The target was a phosphoesterase from Bacteroidota, with this sequence: MTTIGLLSDTHGFLDQKILHHFEDCNEIWHAGDIGPGNILQLLQKICRVRVVWGNIDDATLRRQIPEVDLFQCEDFKIMMIHIAGKFGSYTPQVKQLIVEHKPEILVCGHSHILKIAQDKKFNVMYLNPGAAGTYGFHTVRTLIKFDVHEHNISNMRIIEMSKFENQAIV

The starting binder was a 79-residue miniprotein: QFNFKAILKYQLRRQEEEFKEFEENMSDEEREQFEEMFKDLIEELEEESENDPEIRRLLERARRLRRRFIRLARRKRRQ

The two are predicted to dock like this:
């Protein structure tokens, strides 16, 4: 059984609440727009981190991590990319990758709007965790946690955090 | 399996709260996002509503929210 902590769009902000919620995770998936600072290093102290870059991430970071991550989690094929387009109407790049690789789960960010839905047309489960950071139009910060066992997803949770009562980690 | 009903309920509550927050100061970009979000959620609720009275109540809430959004969008176009 693999416990996943899923976040996106930190934009340079990470606090103890995120670290606490993810302390029991086996993997952390970050869907991009990480921002400056040591965010990835702090998350890596907990467990393995899978990450893609987002549109605000600089050239140094883009050289170190991929734009698209195609990977296996237990029996699931996962594709993670920061900008996928609109649910059901993906970018041409993402549509092509879905057809070629047939991922079962598509993980993205960018919109700062949490969405969990099955796309029956493309036969993919769409996961966008919303924004974990404080920058943007969102009114609450969000995380997703879930368990994967063989070819089964269970115990999915949406974790809300206040956008305005936060203390950044030094 | 996870509980899709709880997720649909959560997502409707978030849409209601986000719309209330931006109702008076909605940009054109935000308006397009809300229009697509309402359409998507209503379609998901319609697919799940046939034999579940809780889903039917969520669907009626979502349709009322969309009607309110449409009325707001009409006023903004006149201005």
């Amino acid at each position: 059984m693999t416990t996943i902590g899923l976040l996106s769009d930190t934009h340079g902000f990470l606090d103890q609440k995120i670290l606490h919620h993810f302390e029991d995770c086996n993997e952390i998936w970050h869907a991009g727009d990480i921002g400056p600072g040591n965010i990835l290093q702090l998350l890596q102290k907990i467990c393995r981190v899978r990450v893609v870059w987002g549109n605000i991430d600089d050239a140094t970071l883009r050289r170190q991590i991929p734009e698209v991550d195609l990977f296996q989690c237990e029996d699931f094929k996962i594709m993670m990319i920061h900008i996928a387009g609109k649910f059901g109407s993906y970018t041409p790049q993402v549509k092509q990758l879905i057809v070629e690789h047939k991922p079962e789960i598509l993980v993205c960010g960018h919109s700062h709007i949490l969405k969990i839905a099955q796309d029956k047309k493309f036969n993919v489960m769409y996961l966008n965790p919303g924004a974990a950071g404080t920058y943007g139009f969102h009114t609450v910060r969000t995380l997703i946690k879930f368990d994967v066992h063989e070819h089964n997803i269970s115990n999915m949770r949406i974790i809300e955090m206040s956008k305005f009562e936060n203390q950044a980690i030094v | 399996q996870f509980n899709f009903k709880a997720i649909l309920k959560y997502q409707l509550r978030r849409q209601e709260e986000e719309f209330k927050e931006f109702e008076e100061n909605m940009s054109d970009e935000e308006r397009e996002q809300f229009e697509e979000m309402f359409k998507d959620l209503i379609e998901e609720l319609e697919e799940e509503s046939e034999n579940d009275p809780e889903i039917r109540r969520l669907l009626e809430r979502a349709r009322r929210l969309r009607r309110r959004f449409i009325r707001l969008a009409r006023r903004k176009r006149r201005q």

The site ran across several target strands and their neighboring loops. The binder's N-terminus and first helix lay along a hydrophobic stretch including Ile116, Met125 and Ile158, and reached the polar Thr139 and Glu160. Its second helix offered acidic side chains to the target's Lys86, Lys115 and Lys120. Every structure and binding change here was computed by a predictive model, and none was measured.

## Trial 1: Glu18 and Glu30

The variant with isoleucine in place of Glu18 and arginine in place of Glu30 lost predicted affinity against the template, our best design so far. Glu18 had hydrogen-bonded to the target's Thr139, while Glu30 only grazed its Phe137. Isoleucine could not make that bond, but the variant had no reliable placement, and neither swap could be singled out.

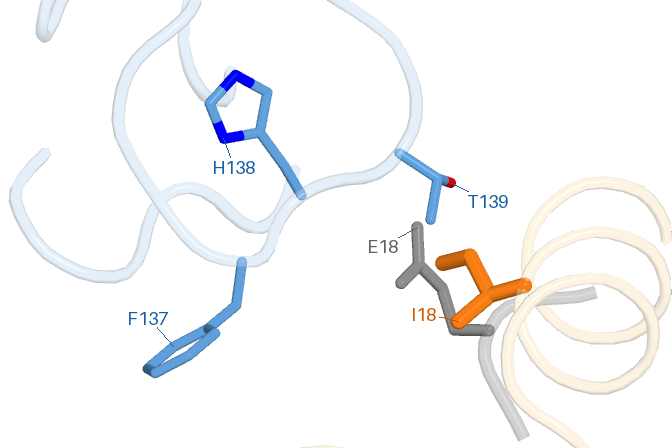
Isoleucine (orange) in place of Glu18 (gray), near the target's Phe137, His138 and Thr139 (blue). Here and below, any dashes link polar atoms that lie close in one sampled model; only those that persist from model to model count as bonds in the text.

## Trial 2: Gln11 and Phe22

With isoleucine in place of Gln11 and leucine in place of Phe22, engagement was expected to be severely impaired. Gln11 had hydrogen-bonded to the backbone of the target's Ile116, and Phe22 had rested against Thr139. Losing either the polar amide or the ring might have mattered, but the new complex was too uncertain to say.

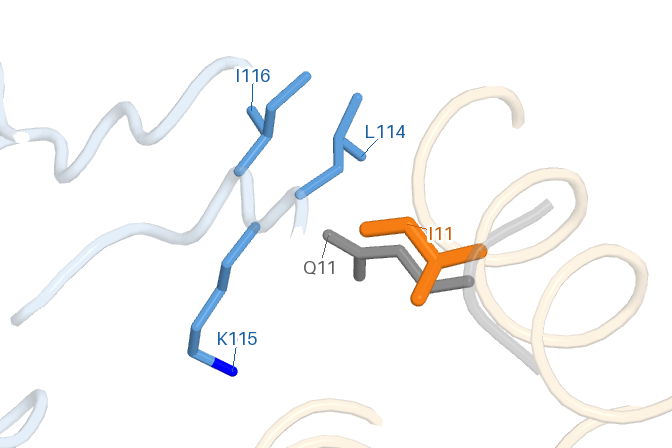
Isoleucine in place of Gln11, beside the target's Leu114, Lys115 and Ile116.

## Trial 3: Glu17

Aspartate in place of Glu17 showed reduced binding in the model. Neither residue held a steady target contact, and the binder's Phe4 actually gained one with Gln118, so the contacts left this unexplained. Aspartate's poorer fit in helices was one possibility.

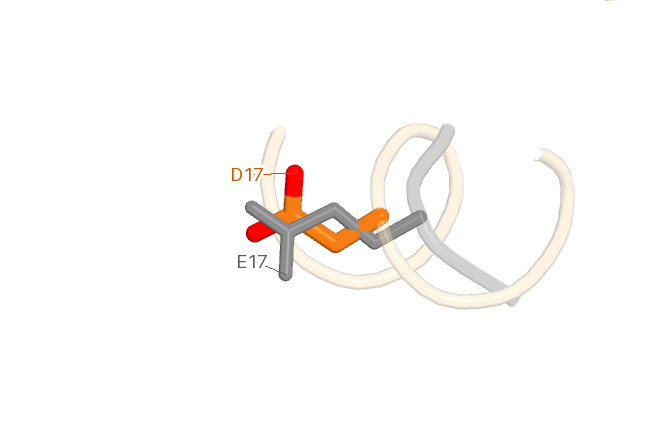
Aspartate in place of Glu17, with no target residue close enough to draw.

## Trial 4: Ile7

Against the template, valine in place of Ile7 was predicted to be weaker. Ile7 had packed against the target's Ile116, whereas the valine variant could not be placed with confidence. One carbon fewer may have left that hydrophobic contact underfilled.

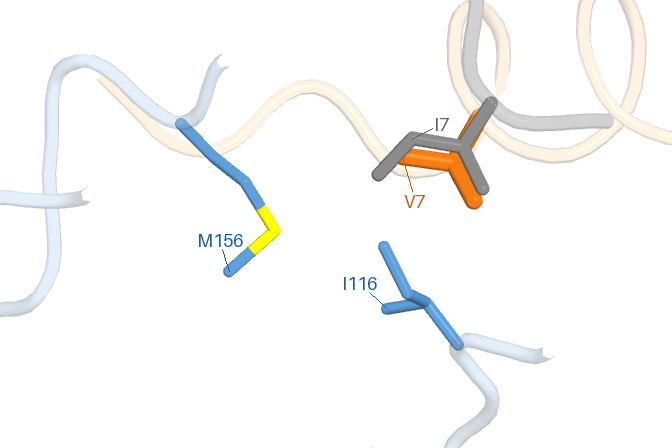
Valine in place of Ile7, near the target's Ile116 and Met156.

## Trial 5: Ile7

Lysine in place of Ile7 was likely a major setback. Again no dependable complex emerged, and a charge would presumably have been costly to bury against the target's Ile116. Together, the two trials suggested that this position needed both enough bulk and a nonpolar character.

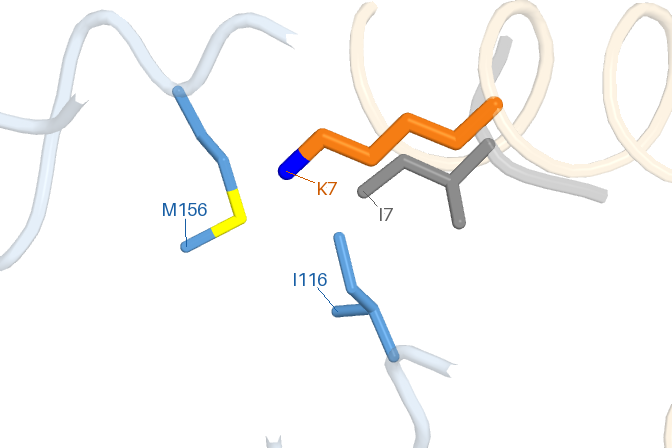
Lysine in place of Ile7, laid onto the earlier design's pose, near the target's Ile116 and Met156.

## Trial 6: Tyr10 and Glu18

Next came leucine in place of Tyr10 and threonine in place of Glu18, and the prediction was sharply reduced binding. Tyr10 had lain against the target's Ile158 and hydrogen-bonded to Glu160, while Glu18 had bonded to Thr139. Both replacements were shorter, but with the new arrangement unresolved, their effects could not be separated.

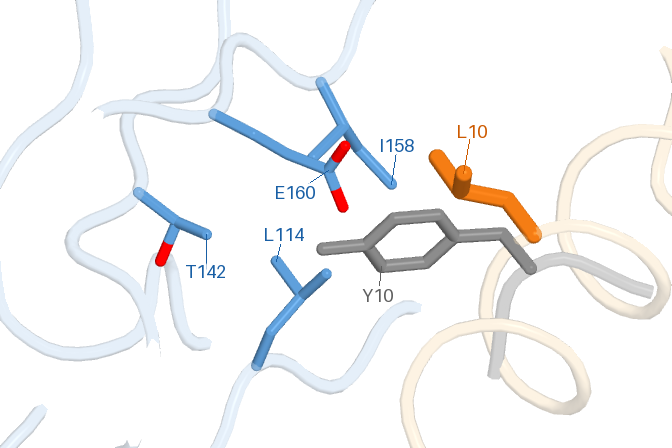
Leucine in place of Tyr10, near the target's Leu114, Thr142, Ile158 and Glu160.

## Trial 7: Phe4

The variant with tryptophan in place of Phe4 gained predicted affinity. Phenylalanine had made no lasting contact, but tryptophan packed against the target's Ile116, Ala117, Gln118 and Met125. Its larger double ring apparently reached a largely nonpolar strand surface that had been underused. This variant became the template.

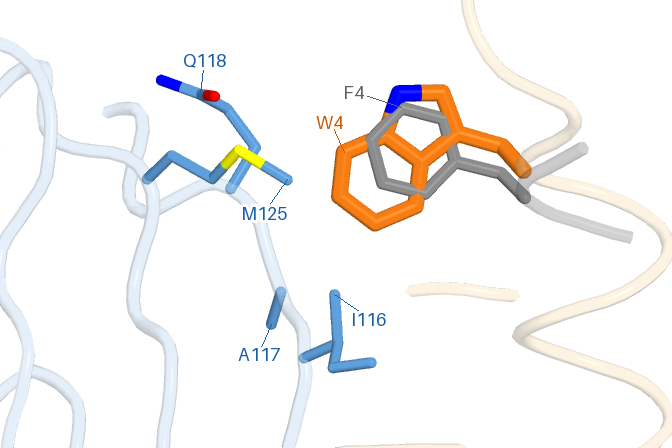
Tryptophan in place of Phe4, against the target's Ile116, Ala117, Gln118 and Met125.

## Trial 8: Gln33

With isoleucine in place of Gln33, engagement was expected to be enhanced. Both residues packed against the target's Ile113, so the partner stayed the same. A hydrocarbon side chain probably suited that greasy neighbor better than a polar amide had. Ile33 joined Trp4 in the template.

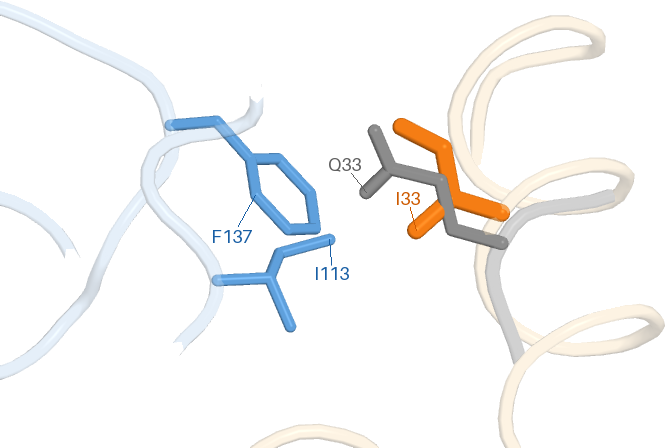
Isoleucine in place of Gln33, near the target's Ile113 and Phe137.

## Trial 9: Glu50

Proline in place of Glu50 showed essentially unchanged binding in the model. This binder loop position had no steady target contact before or after. The binder's Glu48 lost a salt bridge to Lys120, at little apparent cost. The template stayed as it was.

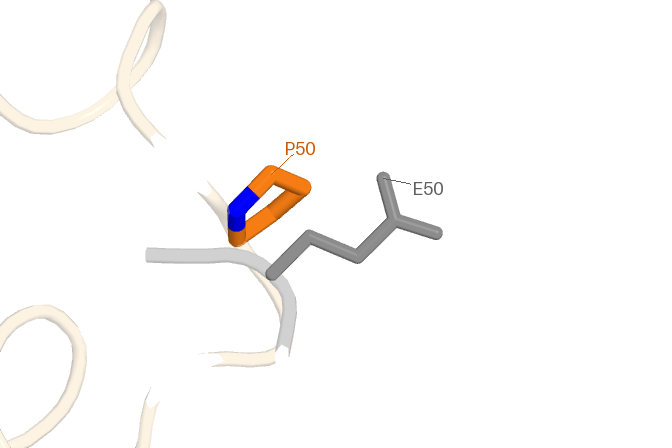
Proline in place of Glu50, with no target residue close enough to draw.

## Trial 10: Glu36

Against the template, aspartate in place of Glu36 was predicted to be about equivalent. Glu36 by now only brushed the target's Lys86, whereas aspartate packed against it and formed a salt bridge. The binder's Ile33 also reached Phe137. These extra contacts brought no clear benefit, and the swap was not adopted here.

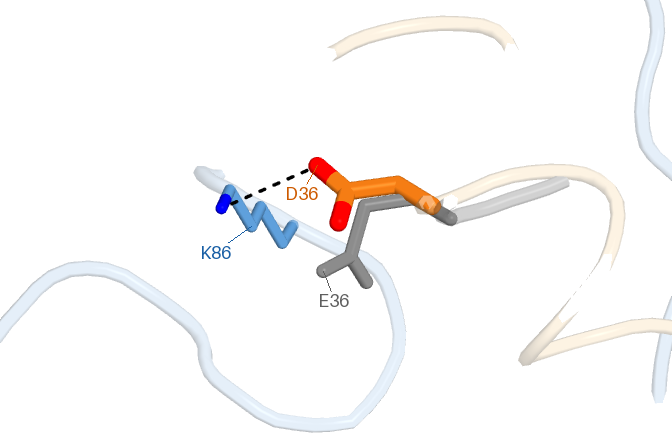
Aspartate in place of Glu36, beside the target's Lys86.

## Trial 11: Arg14

Glutamine in place of Arg14 was likely a serious setback. Arginine had hydrogen-bonded to the target's Thr139, packed against Val140 and formed a salt bridge with Glu160. The shorter, neutral glutamine kept none of these, which plausibly accounted for the drop in this background.

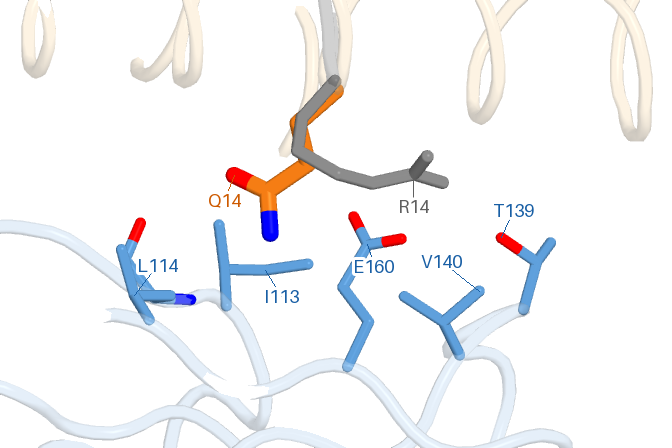
Glutamine in place of Arg14, near the target's Thr139, Val140 and Glu160.

## Trial 12: Phe2

For histidine in place of Phe2, the prediction was greatly reduced binding. Phe2, in the binder's N-terminal loop, had nestled against the target's Met125, Ile153 and Met156. The variant found no trustworthy placement, perhaps because a polar ring suited this hydrophobic patch poorly.

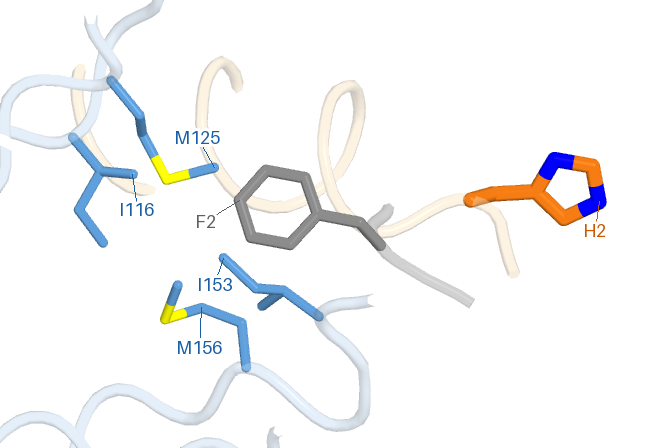
Histidine in place of Phe2, laid onto the earlier design's pose, near the target's Met125, Ile153 and Met156.

## Trial 13: Tyr10

The variant with phenylalanine in place of Tyr10 suffered a large loss of predicted affinity. The ring still packed against the target's Leu114, Ile158 and Glu160, but the hydrogen bond to Glu160 was gone. Since only a hydroxyl had been removed, that bond was the likeliest explanation.

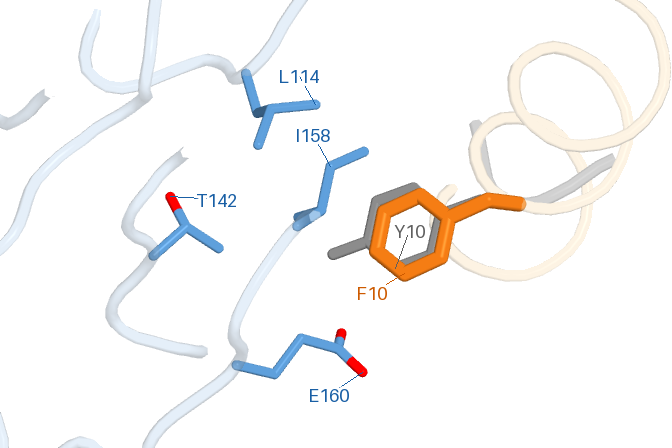
Phenylalanine in place of Tyr10, near the target's Leu114, Ile158 and Glu160.

## Trial 14: Phe2 and Arg14

With isoleucine in place of Phe2 and glutamine in place of Arg14, engagement was expected to be roughly preserved. Ile2 kept the target's Met125 and Ile153 but lost Met156, and Gln14 merely skimmed Leu114. Glutamine alone had been very costly, so isoleucine seemed to compensate, though the contacts did not show how. Neither swap was kept.

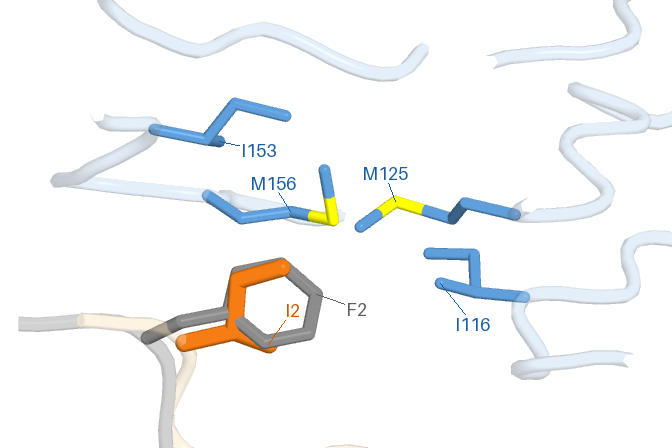
Isoleucine in place of Phe2, near the target's Met125, Ile153 and Met156.

## Trial 15: Gln1

Serine in place of Gln1 showed about the same binding in the model. Both residues made only glancing contact around the target's Asn152 and Ser154, so this terminal side chain seemed to contribute little. The template was unchanged.

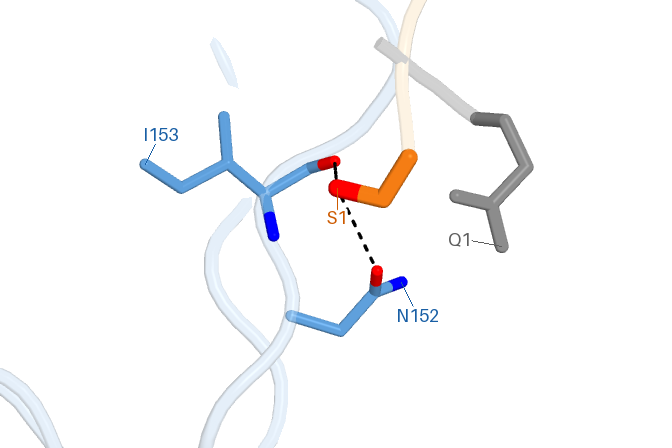
Serine in place of Gln1, with the old binder laid onto the new pose, near the target's Asn152 and Ile153.

## Trial 16: Glu18 and Glu36

Against the template, leucine in place of Glu18 with aspartate in place of Glu36 was predicted to be stronger. Glu18 had by this point only packed against the target's Thr139, while leucine touched both Thr139 and Phe137. Asp36 again bridged to Lys86 and the binder's Ile33 reached Phe137, although its Phe22 left Thr139 and its Met37 left Ile113.

Aspartate alone had made little difference, which pointed to leucine, alone or in concert with it. Nonpolar packing on the Phe137 ring was a plausible reason, though isoleucine here had fared poorly in an earlier pairing. Both swaps entered the template.

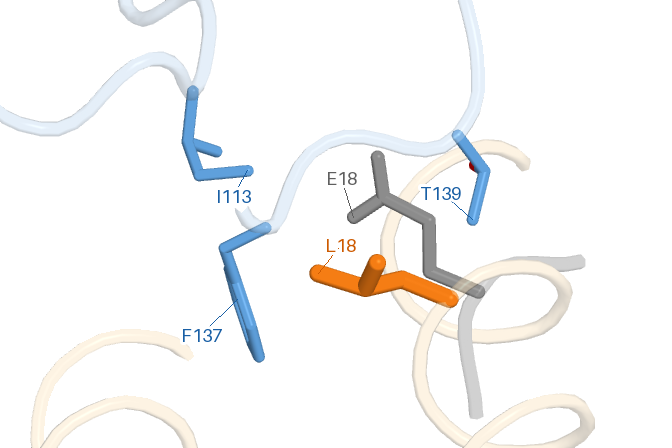
Leucine in place of Glu18, near the target's Ile113, Phe137 and Thr139.

## Trial 17: Gln1 and Asp40

Serine in place of both Gln1 and Asp40 was likely a wash. Position 1 remained at the fringe of the site. Asp40 had scarcely reached the target's Phe87 and Lys115, and Ser40 hydrogen-bonded to Lys115, but with no evident payoff. The template stood.

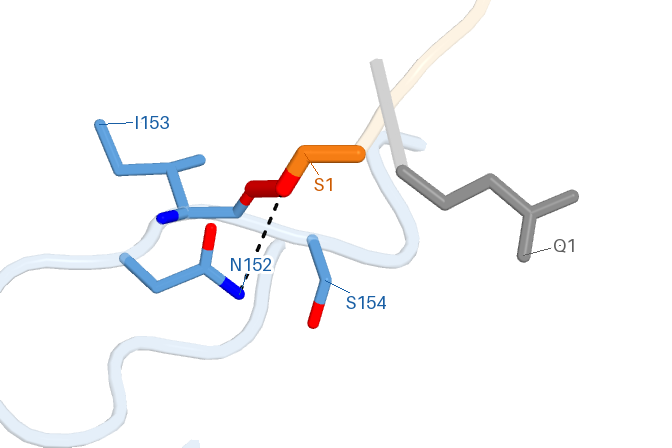
Serine in place of Gln1, near the target's Asn152, Ile153 and Ser154.

## Trial 18: Arg14

For glycine in place of Arg14, the prediction was far weaker binding. Arginine's contacts with the target's Thr139, Val140 and Glu160 vanished. The binder's Leu18 also lost Thr139, and its Glu30 and Phe34 lost Phe137, although Met37 regained Ile113. Arginine may have helped seat the binder against this target loop, and glycine could also have loosened the helix.

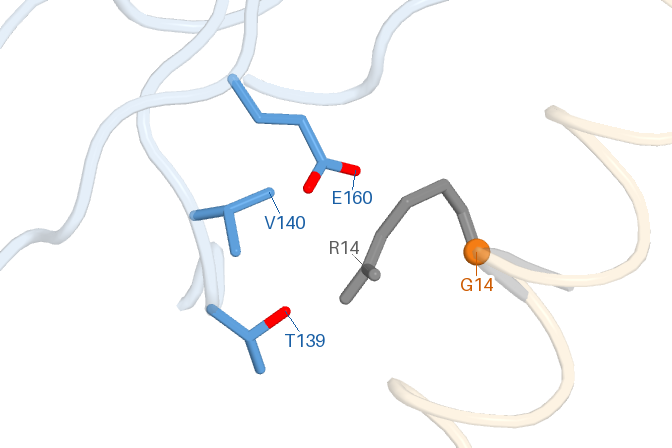
Glycine in place of Arg14, near the target's Thr139, Val140 and Glu160.

## The design and the site

The best design came from trial 16. It carried Trp4, Leu18, Ile33 and Asp36, and was predicted to bind far better than the start, with a confidently modelled interface.

Its sequence was: QFNWKAILKYQLRRQEELFKEFEENMSDEEREIFEDMFKDLIEELEEESENDPEIRRLLERARRLRRRFIRLARRKRRQ

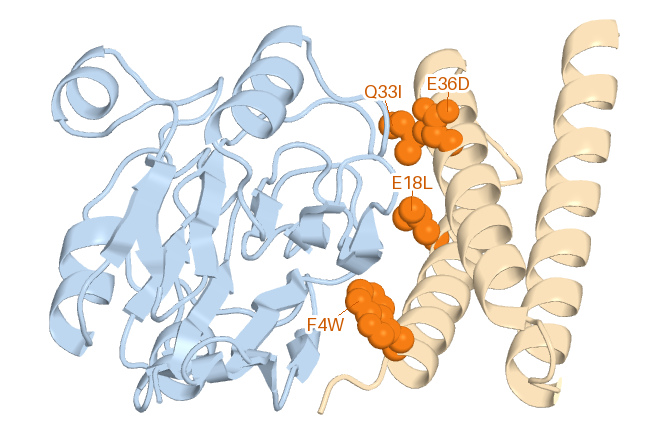
The final complex, with the target pale blue, the binder pale orange and the side chains changed from the start as orange spheres.

The predictions favored hydrophobic cover on the target's strands: binder Phe2 against Met125, Ile153 and Met156, with Trp4 and Ile7 against Ile116. They also favored nonpolar Leu18 and Ile33 around the target's Phe137. Between these patches, they preferred the binder's Tyr10 hydroxyl and Arg14 charge facing Glu160. Binder Gln11 kept its backbone hydrogen bond to Ile116, though it was never tested alone.

Acidic residues on the second helix complemented the target's lysines, but adding polar contacts there made little predicted difference. The swaps to avoid, by these predictions, were a polar ring at position 2, a smaller or charged side chain at 7, loss of the hydroxyl at 10, aspartate at 17, and removal of Arg14 without a compensating change.